Designing a minibinder against phosphopantetheine adenylyltransferase

A binder at this site on phosphopantetheine adenylyltransferase, from Bacteroidota, must cover a mixed surface. Strands and helices present greasy side chains alongside charged ones and polar backbone, and any polar group that gets buried needs a partner to replace the water it loses. All structures and binding effects here are model predictions, not experimental findings.

The target sequence: MKIAVFPGSFDPITKGHEDIVRRALPLFDKIIVALGTNSTKSYYFSEEERLSFLKASFADDPKVEIDRFPQLTVDYCKEKGADFILRGLRNSNDFNYEVSIAMLNRDLGDGLETIFLLTAPEYSYYSSTVVREILKGNGDGALFVPDNCQQLLRDAQAKR

The starting 64-residue binder: HKKKVRRALLRAIEPPSLLIIVEVDEKLDPDNEEDREIFRQAGKDMMMKHFGLDVDFEVEGPIN

The two are predicted to dock like this:
């Protein structure tokens, strides 16, 4: 069984993330979109809000599982029986950082491989950071997240 | 004494959005045309081993 973990903060998920997951589905039997948790990072949306966005975004994708994990990604992958980490690449800054992490995870995880997918050109500007900056400026950041979670995101933003 | 390796980023011909990292003998140079075929074959072997897919790659670049 070929299981990939797509880890991230997803604060929030974007159409770029959605595209990566959907283009990767033919390679795997299951993709776990996994929300990494830690106590040292401040998030714009709550963990429950971010989980709700993920669940709505992939509600029609039976091969996609949504989860959260507090441990190192390599330890989570071992727990779930996942031999692959899935990552998206948008630009050269993503490349250097992601490749360094992939090499570390290979060394720590013994047989854990990273599969990269380049972000489609139309989504190359879609990052959670950009979405958050638009939201902070009172713009409609929901335009950049998956259609199925746009109203959830607008509702969450209105309650801030 | 642990074996030293050379790492490279490979990009699939189809689909061109797919990239992987391969490790080969440290003596191989990803910028050398003759050596690049060995990197390409390493990528094909990885995809066949894990996915049963015959995927052709080009060397995208060396990894430090």

Residues 17 to 21 of the binder run alongside the target's strand around Phe116, and the binder's helix lies against the neighboring surface. Each variant is built on and compared with the parent sequence, meaning the best design so far.

The first variant changes Phe39 to Leu and Asp45 to Glu, both in the binder's helix and neither in steady contact with the target. With these mutations, the binder is predicted to bind less strongly. It has no reliable docked position, and direct contacts do not explain why. The starting sequence stays the parent.

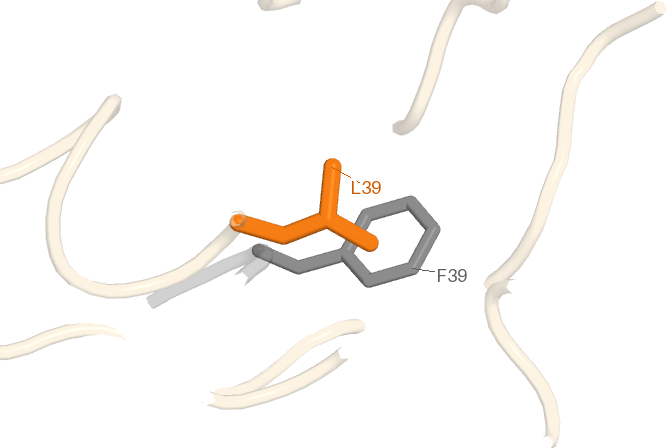
Phe39 to Leu, with no target residue near enough to draw; close-ups show old side chains in gray, new ones in orange and target residues in blue. Dashes in these pictures mark polar contacts in a single prediction; the text goes by what most predictions agree on, which may be fewer bonds.

Next come Leu19 to Trp and His50 to Gln. The binder's Leu19 pairs its backbone with target Phe116 and rests against Phe116 and Leu118, while its His50 touches target Phe84. This pair is predicted to bind much more loosely and is dropped. No convincing complex forms. Tryptophan may crowd the strand pairing, though losing the histidine ring could also matter.

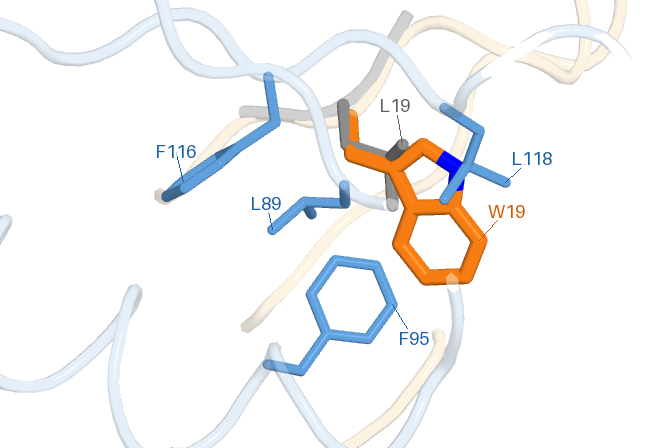
Leu19 to Trp, with target Leu89, Phe95, Phe116 and Leu118.

Leu9 to Phe and Gly61 to Met alter the binder's first and third strands. Leu9 touches target Phe95, and Gly61 has no lasting contact. After these mutations, predicted affinity is higher, and the variant becomes the parent. Phe9 reaches target Phe95, Val99 and Phe116, and Met61 also meets Phe95. Fuller coverage of this greasy patch plausibly outweighs a lost salt bridge between binder Arg7 and target Asp107, but neither mutation can take sole credit.

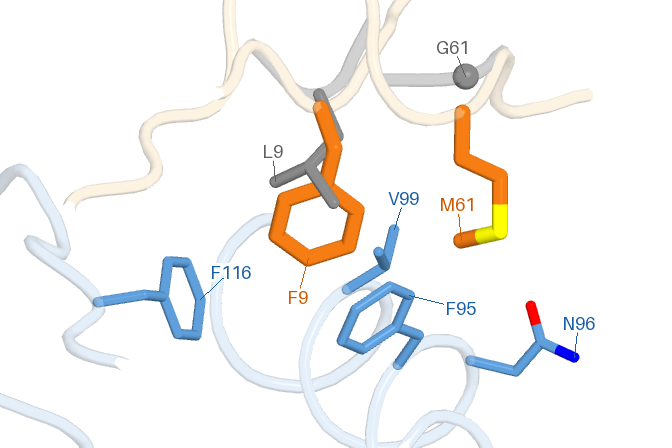
Leu9 to Phe and Gly61 to Met, with target Phe95, Asn96, Val99 and Phe116.

Phe9 to Tyr adds a hydroxyl to the ring lying against target Phe95, Val99 and Phe116. Predicted binding is diminished, so Phe9 stays. Tyrosine keeps those contacts and even hydrogen-bonds to the target backbone at Phe95 and Val99. The bonds probably fail to repay the cost of stripping water from the hydroxyl.

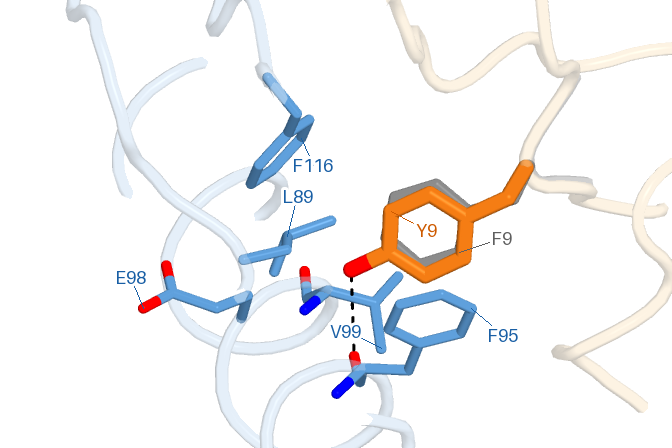
Phe9 to Tyr, with target Leu89, Phe95, Glu98, Val99 and Phe116.

The next variant combines Glu23 to Trp with Met61 to Val. In the binder's second strand, Glu23 forms a salt bridge with target Arg106, while Met61 leans on target Phe95. The takeaway is that modelled binding deteriorates sharply, and the parent is retained. Without a dependable binding geometry, the lost charge, added bulk and shorter side chain all remain suspects.

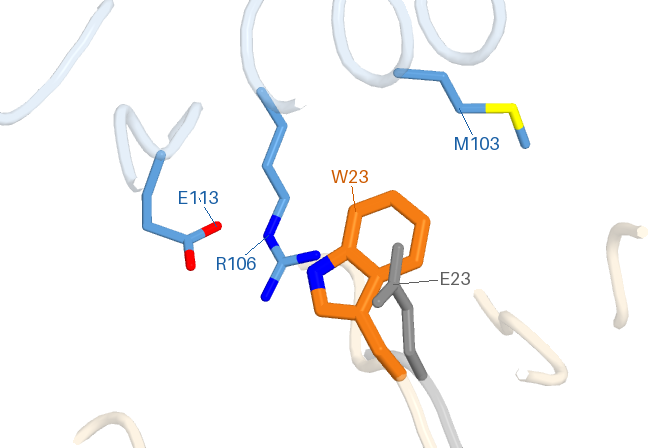
Glu23 to Trp, with target Met103, Arg106 and Glu113.

Met46 to Phe changes a helix residue touching target Glu113, and Asn64 to Gln changes the binder's last residue, which has no steady partner. This mutant should bind far more avidly, according to the prediction, and becomes the parent. Phe46 keeps Glu113 and adds target Ile115, while Gln64 stays unengaged. A broad ring covering the target's strand is the likelier explanation, although the mutations arrive together.

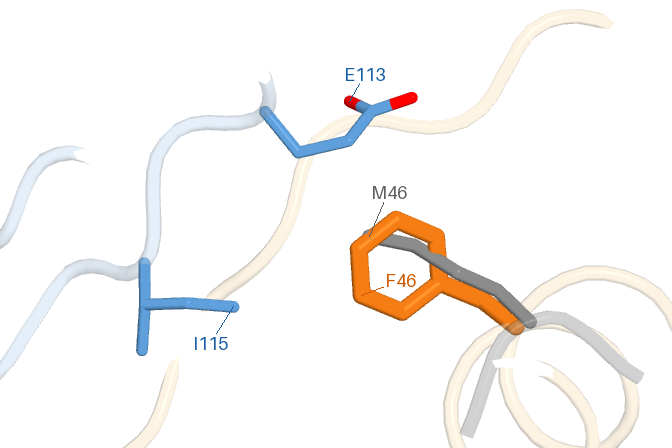
Met46 to Phe, with target Glu113 and Ile115.

Lys27 to Glu reverses a charge in a binder loop that makes no sustained contact. Edited this way, the binder is expected to bind about as strongly. Glu27 is also clear of the target, which probably explains the indifference. The parent keeps lysine.

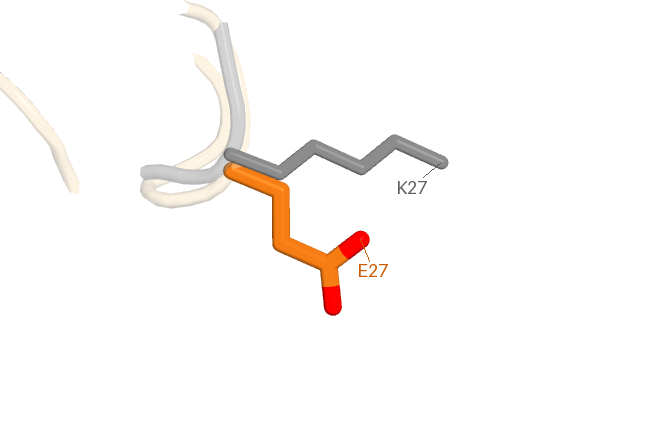
Lys27 to Glu, with no target residue close enough to draw.

Leu18 to Phe and His50 to Val alter binder residues resting on target Leu117 and Phe84, respectively. The model has this variant binding more loosely, and it is set aside. Phe18 adds target Leu27 and Ile115, and Val50 still meets Phe84. However, binder Ser17 loses its backbone bond to target Leu118, and binder Phe46 loses target Ile115. The new ring may gain its contacts by displacing useful neighbors.

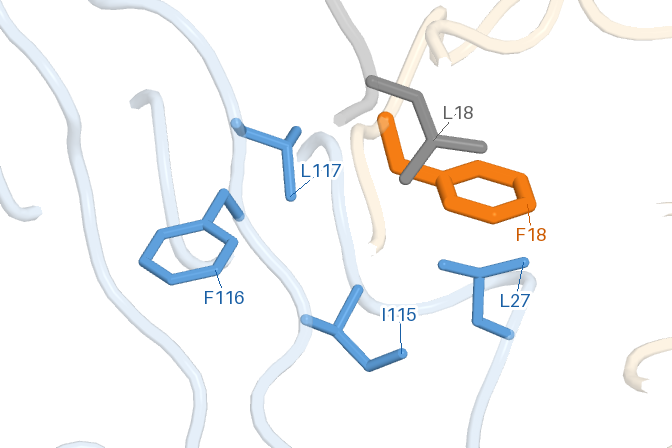
Leu18 to Phe, with target Leu27, Ile115, Phe116 and Leu117.

Leu18 to Gln and Leu19 to His change adjacent residues in the binder's pairing strand. Leu18 touches target Leu117, and Leu19 now contacts target Phe95 and Leu118 while backbone-bonding to Phe116. After these mutations, computed affinity is far lower, so both leucines stay. No credible bound arrangement emerges, plausibly because polar side chains suit these oily surroundings poorly.

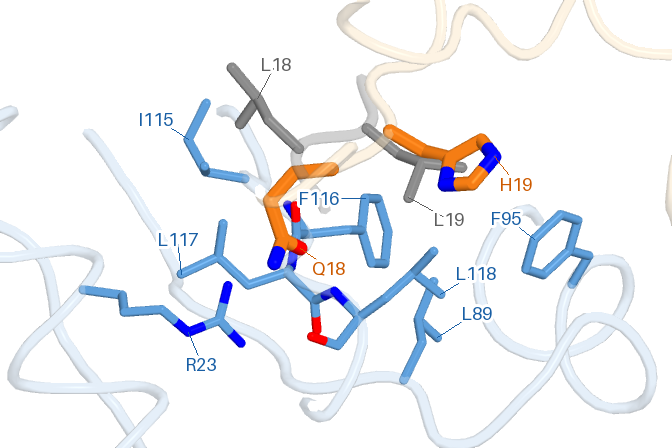
Leu18 to Gln and Leu19 to His, overlaid on the earlier design's pose, with target Phe95, Phe116, Leu117 and Leu118 among the residues drawn.

Pro62 to Phe replaces a residue in the binder's third strand with no stable target contact. Predicted binding is enhanced, making this the new parent. Phe62 has no steady partner either, and both the binder's Glu23 salt bridge to target Arg106 and its Met61 contact with target Phe95 disappear. The contacts do not explain the gain; removing proline may let the strand form more comfortably.

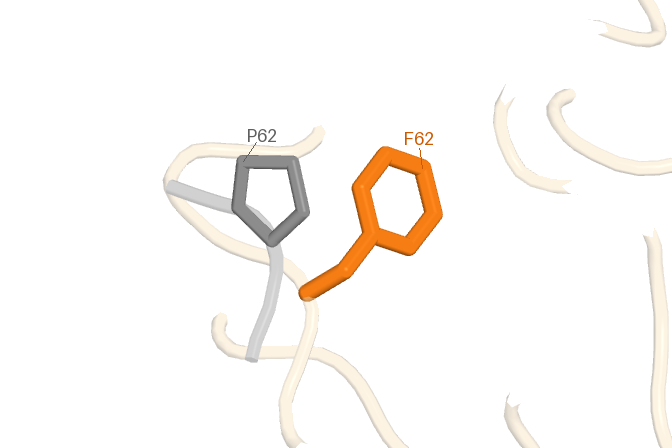
Pro62 to Phe, with no target residue within drawing range.

Phe46 to Leu swaps the binder ring covering target Glu113 and Ile115 for a branched side chain. The upshot is that predicted binding deteriorates greatly, and Phe46 stays. Leucine only grazes Glu113 and misses Ile115. This single mutation suggests that greasiness is insufficient here without the ring's reach and flat face.

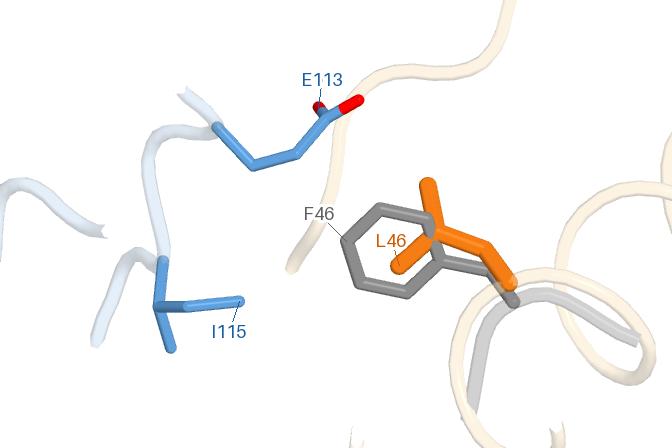
Phe46 to Leu, with target Glu113 and Ile115.

Ile21 to Leu reshapes a binder strand residue that contacts target Val99, Met103 and Phe116 and hydrogen-bonds through its backbone to Arg106. The mutant is expected to bind much as the parent does, and is not adopted. Leucine keeps Met103 and the hydrogen bond, trading Val99 and Phe116 for packing against Arg106. The position seems to accept either shape.

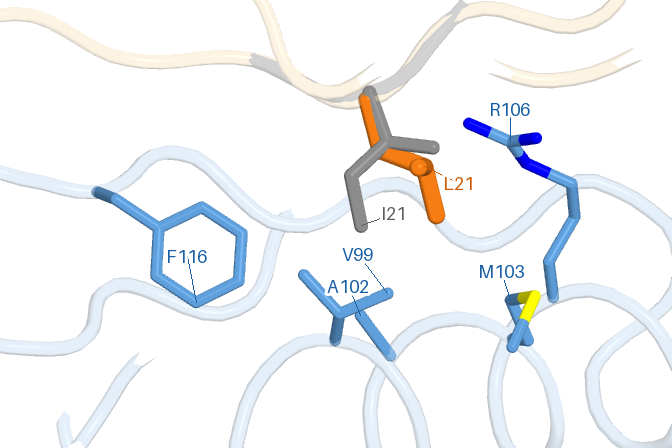
Ile21 to Leu, with target Val99, Ala102, Met103, Arg106 and Phe116.

Glu23 to Asp accompanies Phe46 to Gln. The binder's Glu23 now only brushes target Arg106, while its Phe46 covers target Glu113 and Ile115. With both mutations, the binder is predicted to bind far less strongly, and neither is kept. Asp23 restores the salt bridge, but Gln46 scarcely reaches target Arg106 and Glu113. As with leucine at 46, leaving Ile115 uncovered is a likely cause.

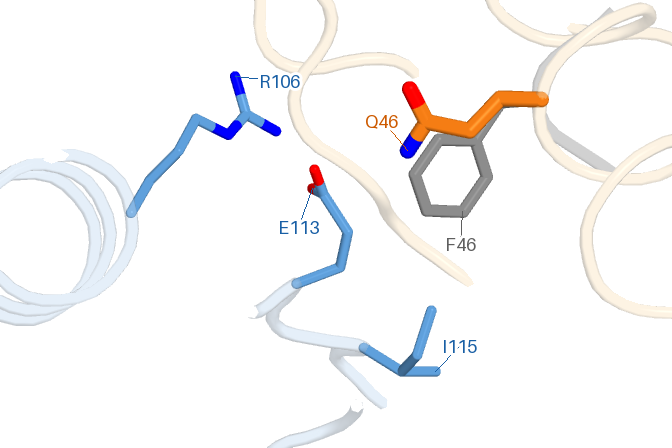
Phe46 to Gln, with target Arg106, Glu113 and Ile115.

Phe51 to Leu is paired with Ile63 to Leu. From the binder's helix, Phe51 nestles among target Lys2, Leu27, Phe28, Phe84 and Ile115, while the binder's Ile63 touches target Val99. This variant binds much more loosely in the model and is discarded. Leu63 keeps Val99, whereas Leu51 gains a backbone hydrogen bond with Lys2 but loses Leu27 and Ile115. An underfilled pocket seems the likeliest reason.

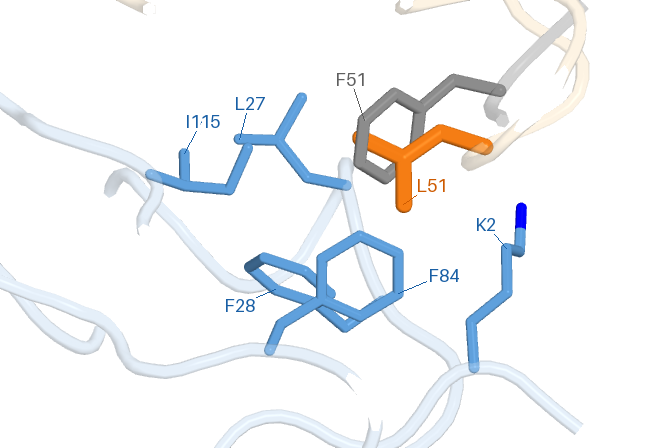
Phe51 to Leu, with target Lys2, Leu27, Phe28, Phe84 and Ile115.

Glu23 to Lys and Phe51 to Met change the binder's glancing contact with target Arg106 and the ring in that same pocket. Afterward, predicted affinity is far lower, and the parent stands. Met51 retains most pocket contacts and gains the Lys2 hydrogen bond, but it too misses target Ile115. Lys23 hardly touches target Met103 and Arg106. Poorer filling and repulsion from the arginine could both contribute.

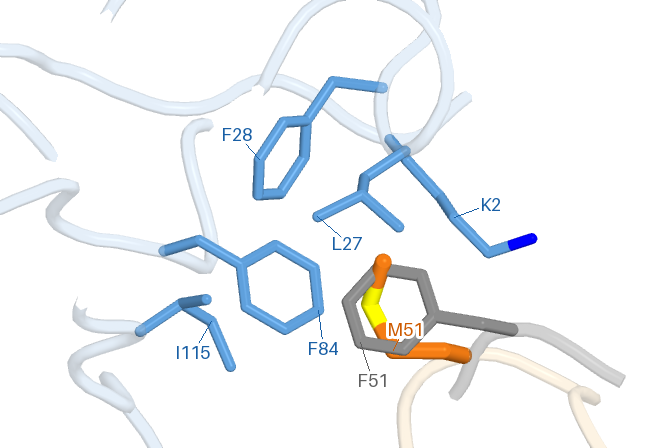
Phe51 to Met, with target Lys2, Leu27, Phe28, Phe84 and Ile115.

Glu23 to Phe comes with Glu60 to Ile. On the binder, Glu23 skims target Arg106 and Glu60 lies against target Phe95. Computed binding is diminished, so neither is carried forward. Phe23 settles on target Met103 and Arg106, and Ile60 keeps Phe95, but binder Ile21 loses its backbone hydrogen bond to Arg106. The added packing may come at that bond's expense.

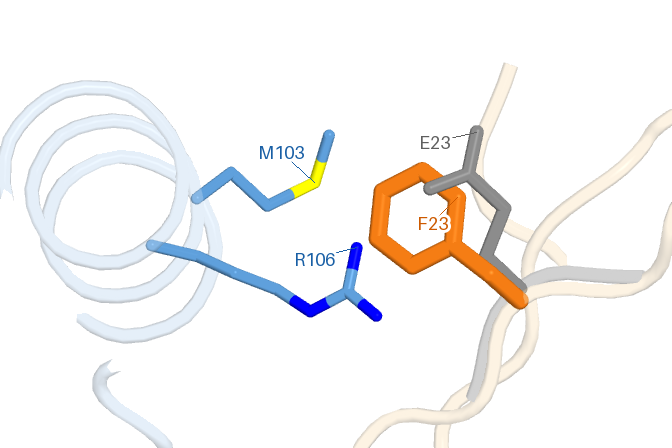
Glu23 to Phe, with target Met103 and Arg106.

The best design overall carries Leu9 to Phe, Met46 to Phe, Gly61 to Met, Pro62 to Phe and Asn64 to Gln. It is predicted to bind far better than the start, with a confidently modelled interface.

The final sequence: HKKKVRRAFLRAIEPPSLLIIVEVDEKLDPDNEEDREIFRQAGKDFMMKHFGLDVDFEVEMFIQ

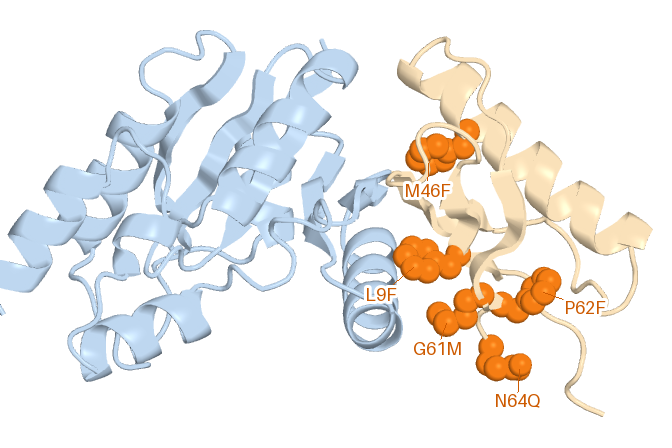
The final complex, with the target in pale blue, the binder in pale orange and side chains that differ from the start as orange spheres.

For this target, the predictions favor a paired strand supported by well-fitted aromatic rings. Binder Ser17 and Leu19 bond to the target backbone at Leu118 and Phe116, with leucines at 18 and 19 and isoleucine or leucine at 21 supplying the packing. Phenylalanine is favored at binder position 9 against the target's Phe95 patch, at 46 over target Glu113 and Ile115, and at 51 in the pocket around target Phe28 and Phe84. It also beats proline at 62 without steadily touching the target.

The predictions discourage a hydroxyl on the ring at 9 and nonaromatic replacements at 46 or 51. Bulky or polar residues at 18 and 19 also look unfavorable, though these, like the changes at 51, appear only in double mutants. A salt bridge to target Arg106 seems optional, and extra contacts are no sure gain when they cost backbone hydrogen bonds or leave target Ile115 less well covered.